User: My target is coenzyme PQQ synthesis protein D (PqqD): MALRFGADVSTAATDYGTVLLDQRTGQYWELNPTATLVIETLMAGGDEEAATTALMREYDVPQSQARNDVNTLVQDLRASGLAT

My starting design is a nanobody: EVQLVESGGGVVQPGGSLRLSCAASGFAIALYDLYWYRQAAGIERELIASILFDGTTNYVDSVKGRFTISRDNSENTMYLQMNSLRAEDTGLYYCARRDFLRRPEDRDALYWGQGTLVTVSS

The predicted pose of the binder on its target:
Amino acid sequence: MALRFGADVSTAATDYGTVLLDQRTGQYWELNPTATLVIETLMAGGDEEAATTALMREYDVPQSQARNDVNTLVQDLRASGLAT
Amino acid sequence: EVQLVESGGGVVQPGGSLRLSCAASGFAIALYDLYWYRQAAGIERELIASILFDGTTNYVDSVKGRFTISRDNSENTMYLQMNSLRAEDTGLYYCARRDFLRRPEDRDALYWGQGTLVTVSS
């Protein structure tokens, strides 16, 4: 099942990375630069494997570790109410 | 599960050297900013060195030129080489990782290890 962001979730670039804003609640979160790449991939319609591949292409990280960190971020997004 | 395990602490005379290790599991260190902190008895932990996801290193003035932070992404381990140790370097040394997703007001933005004790005594 593909990850879906809430309709009222928006992003803004920062000097460090990205801010995600849930416009429905007014809550926001900060992402580091590597999580930003994952979020950009997912919001463009990619799945978790596409995000894993993007991390591997940009950073020196094995596939299993990249996949694990993508899964963790997705779980955190769901727990925060930003995605389903 | 995210874990950071420090090792390499011990007792050393002033002017001596130690190398600390921080073995990470549950995440890829290459994707995160990592830090060394130290805590002397009775005071708050203080940042001493950092290595960012892009490899950029930073040091506080009190350790600059004496301490070197590094990492080995293939072993998922960060290191702190400590040279020319002084009595004031005594304390618990912690490695820490910044969370990749956090609320700006989040008071606990770092994942911490258990610490390794460094004692510099004459």
């Amino acid at each position: 099942m593909a990850l879906r962001f809430g309709a009222d979730v928006s992003t803004a670039a920062t000097d460090y990375g990205t801010v995600l804003l849930d416009q429905r609640t007014g809550q926001y979160w900060e992402l580091n630069p590597t999580a930003t790449l994952v979020i950009e991939t997912l919001m463009a319609g990619g799945d978790e494997e596409a995000a894993t591949t993007a991390l591997m292409r940009e950073y020196d990280v094995p596939q299993s570790q990249a996949r694990n960190d993508v899964n963790t971020l997705v779980q955190d997004l769901r727990a925060s109410g930003l995605a389903t | 599960e995210v874990q950071l395990v420090e090792s390499g602490g011990g007792v050393v005379q002033p002017g001596g050297s130690l190398r600390l290790s921080c073995a990470a599991s549950g995440f890829a260190i290459a994707l995160y900013d990592l830090y060394w902190y130290r805590q002397a008895a009775g005071i708050e932990r203080e940042l001493i060195a950092s290595i960012l996801f892009d490899g950029t290193t930073n040091y506080v003035d009190s350790v600059k030129g004496r301490f070197t932070i590094s990492r080995d992404n293939s072993e998922n381990t960060m290191y702190l080489q400590m040279n020319s140790l002084r009595a004031e370097d005594t304390g618990l040394y912690y490695c820490a990782r910044r969370d990749f997703l956090r609320r700006p007001e989040d008071r606990d933005a770092l994942y911490w290890g258990q610490g390794t004790l460094v004692t510099v005594s004459s």

How does it sit on the target?

Expert: All the structures and binding outcomes here are computed rather than measured. Numbering runs sequentially along each chain, with no antibody scheme.

In CDR1, binder Leu31 nestles among target Thr34, Leu55, Tyr59 and Asp69, while Asp33 hydrogen-bonds to target Tyr16. CDR2's Phe53 rests on target Pro33, Thr34 and Tyr59. In CDR3, Phe100 and Leu101 cover a largely nonpolar patch including target Trp29 and Leu73, and Arg102 pairs its backbone with a target strand at Glu30. This is our first parent sequence, meaning the best design so far, on which new mutations are made.

User: Would the binder bind better or worse after D33W and F100S?

Expert: Far worse, by prediction, with no reliable placement on the target. In the parent sequence, Asp33 bonds to target Tyr16 and Phe100 lies against target Asn32, Ala35 and Leu73. Tryptophan may crowd the first site and serine may leave the second hollow, but their effects cannot be separated.

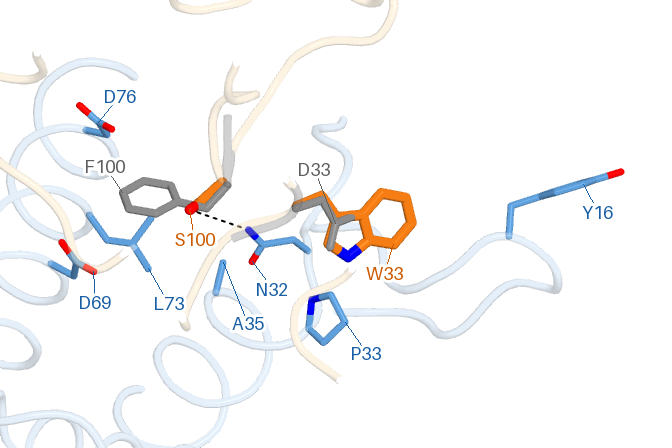
D33W and F100S near target Tyr16, Asn32 and Leu73, with old side chains gray, new ones orange and target residues blue. Throughout, dashed lines are the polar contacts of just the one model drawn; the text goes by what most predictions agree on, which may be fewer bonds.

User: Is it true, as my colleague thinks, that R98M with L101Y binds more poorly than the parent sequence?

Expert: No, predicted binding is comparable. Binder Arg98 only grazes target Tyr16, and methionine finds no lasting partner. Tyr101 keeps leucine's contact with target Trp29, trades target Leu31 and Leu77 for Leu73, and hydrogen-bonds to Asp76. The patch seems to accept another large side chain, but the parent sequence stays.

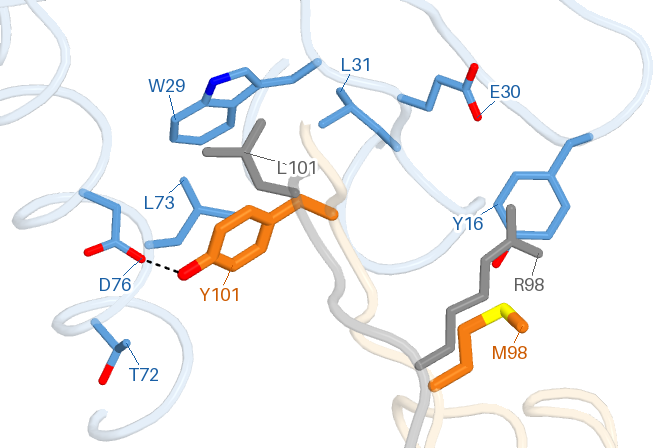
L101Y and R98M with target Tyr16, Trp29, Leu73 and Asp76.

User: Would L31D with R98G hurt the binder's grip?

Expert: Yes, it is expected to weaken binding greatly, and no trustworthy complex emerges. Aspartate would put a negative charge where binder Leu31 meets target Leu55, Tyr59 and the already negative Asp69. Glycine at 98 could also loosen CDR3, so either mutation may contribute.

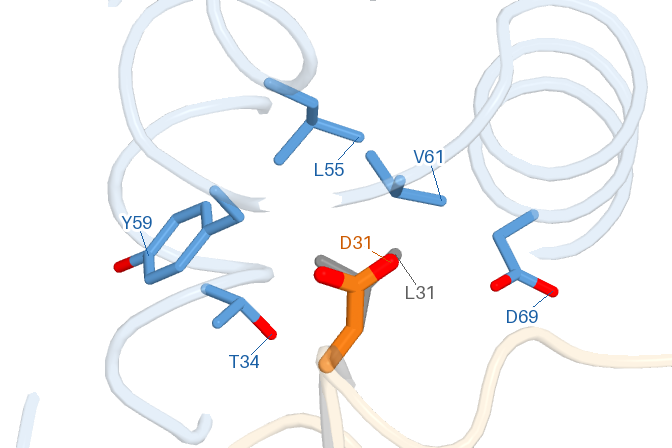
L31D laid onto the earlier design's pose, beside target Thr34, Leu55, Tyr59 and Asp69.

User: Does the design with L31I and F53R hold on more tightly?

Expert: Seemingly not; its modelled grip loosens sharply and its position becomes uncertain. Isoleucine is still hydrophobic, but branches closer to the backbone and may fit leucine's niche poorly. Arginine replaces the ring lying on target Pro33, Thr34 and Tyr59 with a flexible, charged chain, another plausible cost.

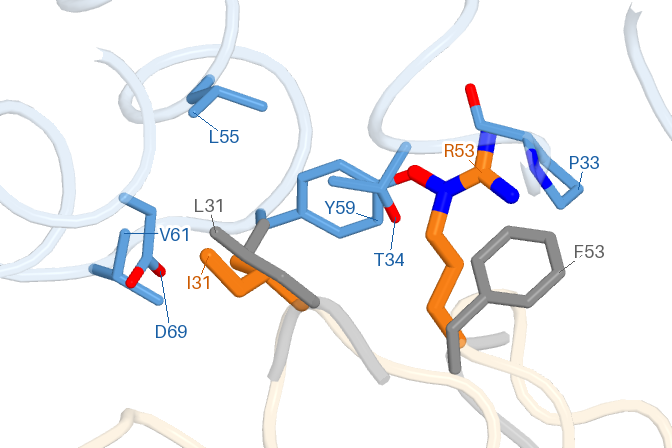
L31I and F53R with target Pro33, Thr34, Leu55 and Tyr59.

User: Evaluate F100T against the parent sequence.

Expert: It probably underperforms. Thr100 keeps the backbone hydrogen bond to target Asn32 but loses the ring's packing against Asn32, Ala35 and Leu73. Hydrogen bonds from CDR1 to target Tyr16, Asn32 and Asn68 also disappear, though binder Asn73 gains one to target Asp60's backbone. This lone mutation suggests that position 100 needs nonpolar bulk.

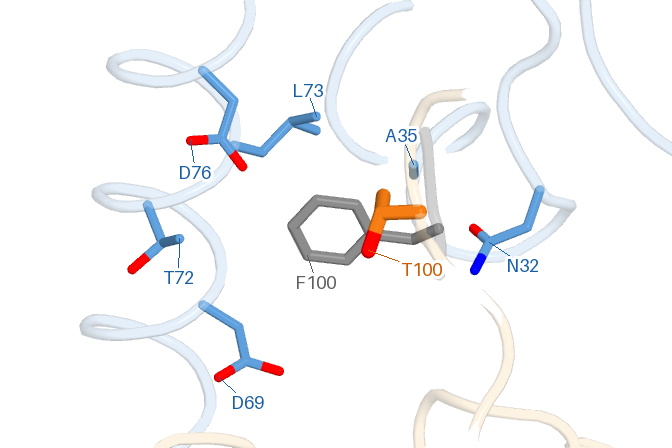
F100T with target Asn32, Ala35 and Leu73.

User: Would binding be better or worse after L31H and L101I?

Expert: Much worse, the prediction says, with no dependable binding arrangement. Histidine brings a polar ring to the niche by target Leu55 and Tyr59, while isoleucine changes the shape presented to target Trp29 and Leu77. Every replacement of binder Leu31 so far fares badly, though always alongside another mutation.

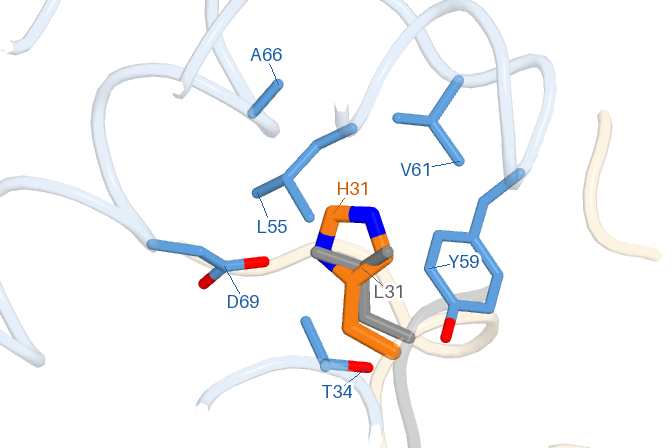
L31H with target Thr34, Leu55, Tyr59 and Asp69.

User: My colleague thinks R98F binds more poorly than the parent sequence. Is that so?

Expert: No, it is predicted to bind more strongly. Phe98 has no stable contact with the target, but binder Asp33, Leu52 and Phe53 now close around target Tyr16, which Arg98 only brushed. Backbone hydrogen bonds to target Asn32, Asn68 and Asp69 are lost. The benefit may be indirect, through how the loops settle. R98F joins the parent sequence.

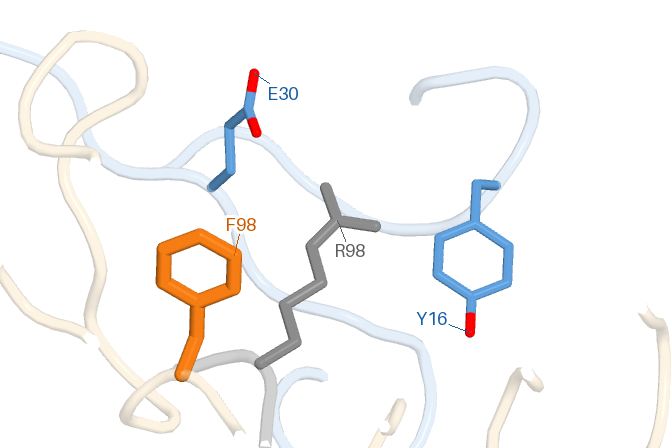
R98F with target Tyr16 and Glu30.

User: Would F53V with P104V hurt the grip?

Expert: No, the computed grip improves. Val53 gives up the ring's packing on target Tyr16 and Pro33, keeps Thr34 and Tyr59, and gains a backbone hydrogen bond to Tyr16. Val104 keeps proline's contacts with target Tyr28 and Glu30, adds Trp29, and pairs its backbone with Tyr28. Unlike proline, valine has a backbone NH to donate and favors extended strands, which may help here. Neither mutation is isolated, and both carry forward.

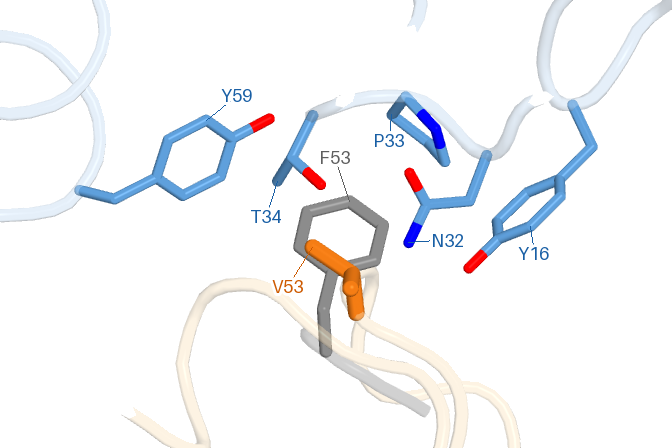
F53V with target Tyr16, Pro33, Thr34 and Tyr59.

User: Does the R102Y design hold the target more tightly?

Expert: Seemingly not; its predicted grip loosens. Tyr102 retains arginine's backbone pairing with target Glu30 and even adds a hydrogen bond to that residue, so the contacts do not explain the decline.

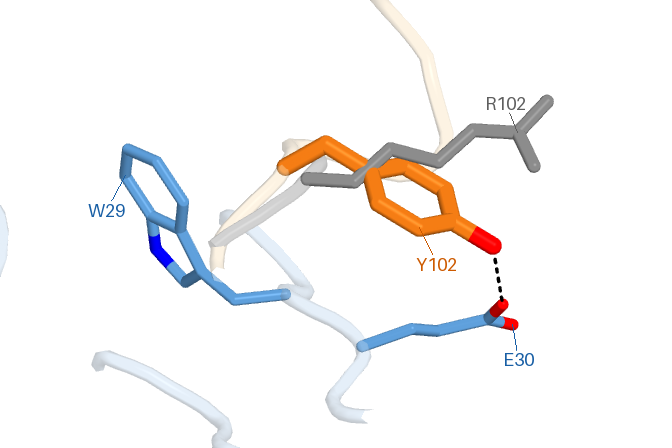
R102Y with target Trp29 and Glu30.

User: Evaluate V53Y together with R102Y.

Expert: This design probably falls far short of the parent sequence. Tyr102 again bonds to target Glu30. Tyr53 reaches target Pro33 but lacks valine's backbone bond to Tyr16. Binder Leu52 also leaves target Tyr16, and binder Tyr32 loses its hydrogen bond to target Asp69. The drop exceeds that for R102Y alone, suggesting that the larger residue at 53 disturbs the fit.

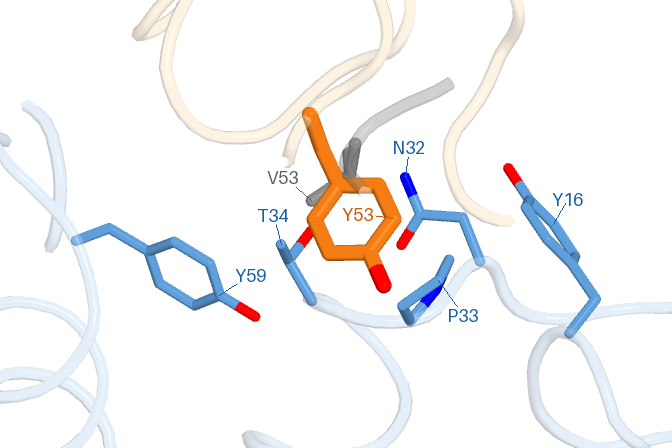
V53Y with target Tyr16, Pro33, Thr34 and Tyr59.

User: Would the binder bind better or worse after F98R and R102Y?

Expert: Better, as modelled. Tyr102 keeps the backbone pairing with target Glu30 while also hydrogen-bonding to it and lying against it. Binder Gly26 and Ala28 regain backbone bonds to target Asn68 and Asp69, although neither residue at 98 touches the target steadily.

Since R102Y alone is unfavorable, restoring Arg98 makes the difference, even though removing it helps the starting design. The two positions appear coupled, perhaps through loop shape or charge. Both mutations enter the parent sequence.

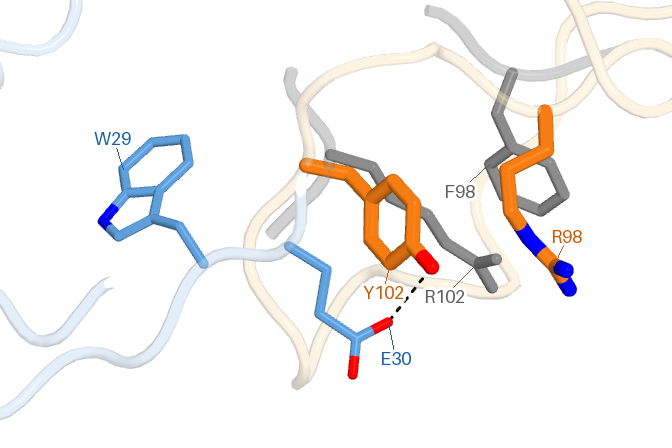
R102Y and F98R with target Trp29 and Glu30.

User: Does D54R with L101S bind more poorly, as my colleague suspects?

Expert: Yes, the prediction agrees with your colleague. Binder Leu101 now spans target Trp29, Leu31, Leu73, Asp76, Leu77 and Leu82, whereas serine reaches only target Leu31. Binder Asp54 hardly meets the target, and its arginine replacement touches target Pro33 and bonds to Asp15's backbone. Those gains apparently cannot repay the lost hydrophobic burial.

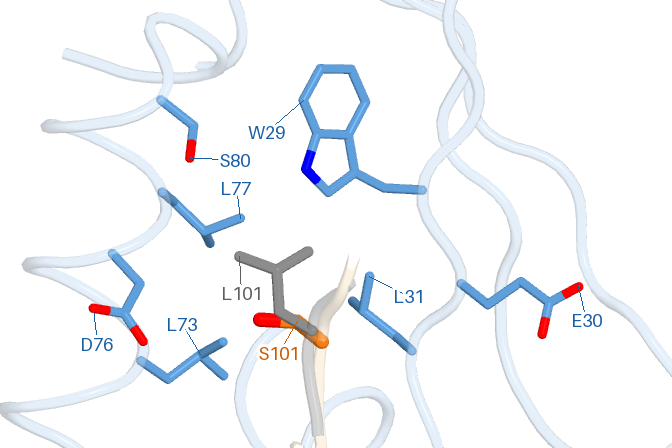
L101S with target Trp29, Leu31, Leu73 and Leu77.

User: Would Y102R with V104T hurt the binder's hold?

Expert: Yes, predicted binding weakens greatly. Arg102 forms a salt bridge with target Glu30 in place of tyrosine's packing and hydrogen bond. Thr104 keeps the backbone pairing with target Tyr28 but loses Trp29, and binder Phe100 lets go of target Asn32. Packing along this strand may matter more than charge pairing, though neither mutation can be blamed alone.

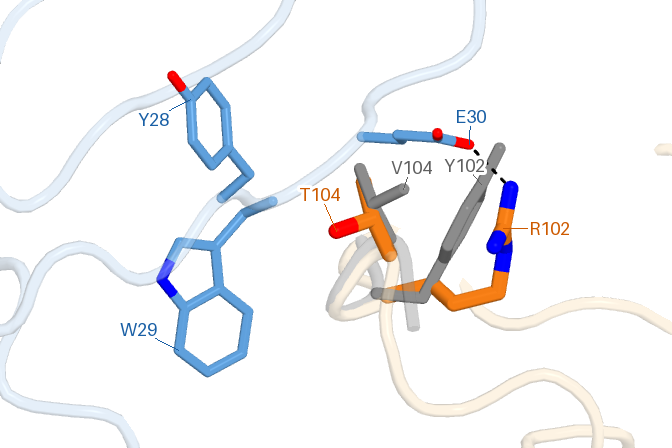
V104T and Y102R with target Tyr28, Trp29 and Glu30.

User: Does V53R with L101N hold on more tightly?

Expert: Seemingly not; the expected grip is far looser, and no convincing complex forms. Asparagine puts a polar amide on the patch around target Trp29 and Leu73. Arginine adds length and charge where valine sits against target Thr34 and Tyr59. Either could spoil the fit.

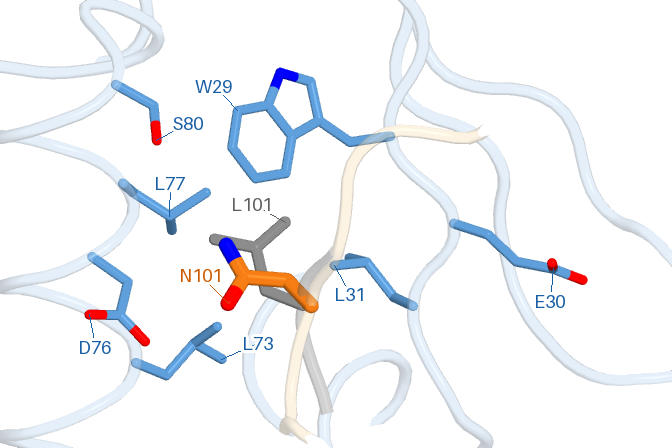
L101N with target Trp29, Leu31, Leu73 and Leu77.

User: Evaluate how R107E compares with the parent sequence.

Expert: It probably underperforms by a wide margin. Neither side chain at 107 makes a lasting target contact, so direct contacts offer no explanation. Elsewhere, CDR1 loses backbone bonds to target Asn68 and Asp69, and Phe100 loses packing on target Asn32. Reversing the charge might reshape CDR3 or repel this acidic face of the target.

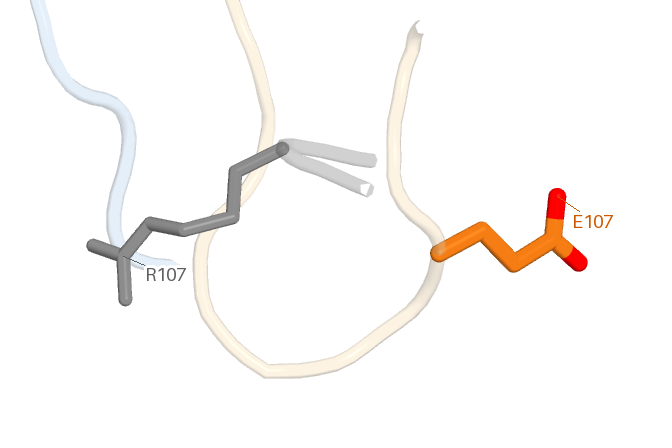
R107E with the old binder laid onto the new pose and no target residue close enough to draw.

User: Would binding be better or worse after Y32D and V53G?

Expert: Far worse, according to the prediction. Binder Tyr32 leans on and hydrogen-bonds to target Asp69, whereas aspartate merely skims target Asn32 and may be repelled by Asp69. Gly53 makes a backbone bond to target Thr34 but has no side chain to replace valine's packing. Binder Leu31 also loses target Tyr59. Both mutations plausibly contribute.

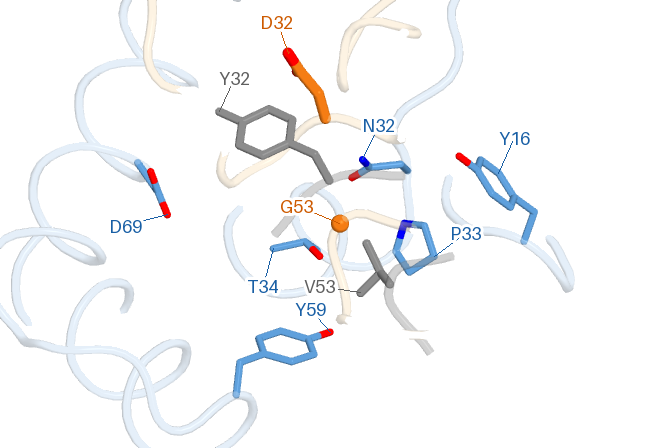
V53G and Y32D with target Asn32, Thr34, Tyr59 and Asp69.

User: Which design is best overall?

Expert: The one carrying F53V, R102Y and P104V, with its original Arg98 restored. It is predicted to bind far better than the start: EVQLVESGGGVVQPGGSLRLSCAASGFAIALYDLYWYRQAAGIERELIASILVDGTTNYVDSVKGRFTISRDNSENTMYLQMNSLRAEDTGLYYCARRDFLYRVEDRDALYWGQGTLVTVSS

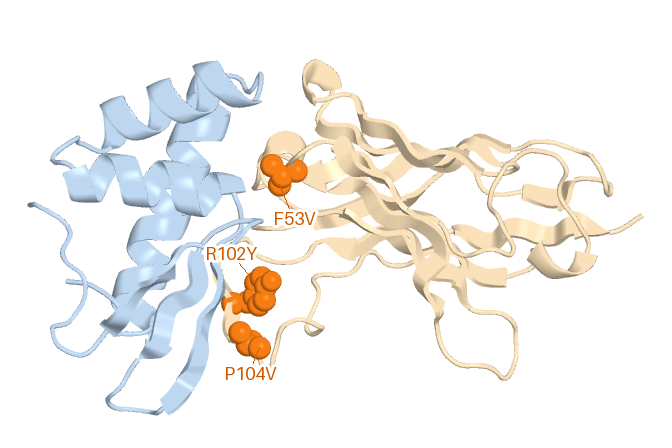
The whole final complex, with the target pale blue, the binder pale orange and side chains that differ from the start as orange spheres.

User: What does this target want from a binder?

Expert: The predictions favor hydrophobic anchors: binder Leu31 against target Leu55 and Tyr59, Phe100 against target Ala35 and Leu73, and leucine, or possibly tyrosine, at 101 beside target Trp29. Of these, only position 100 is tested alone. They also favor compact valine at binder position 53, with Tyr32 meeting target Asp69 and Asp33 meeting target Tyr16.

Along the target strand from Tyr28 to Glu30, they favor backbone pairing reinforced by packing, supplied by binder Val104 and, when Arg98 is present, Tyr102. Designs fare poorly when they put small or strongly polar residues at the anchors, arginine, tyrosine or glycine at 53, or acids at binder positions 31, 32 or 107. Positions 98 and 107 matter with little or no target contact, so mutations there are best judged together with the rest of the loop.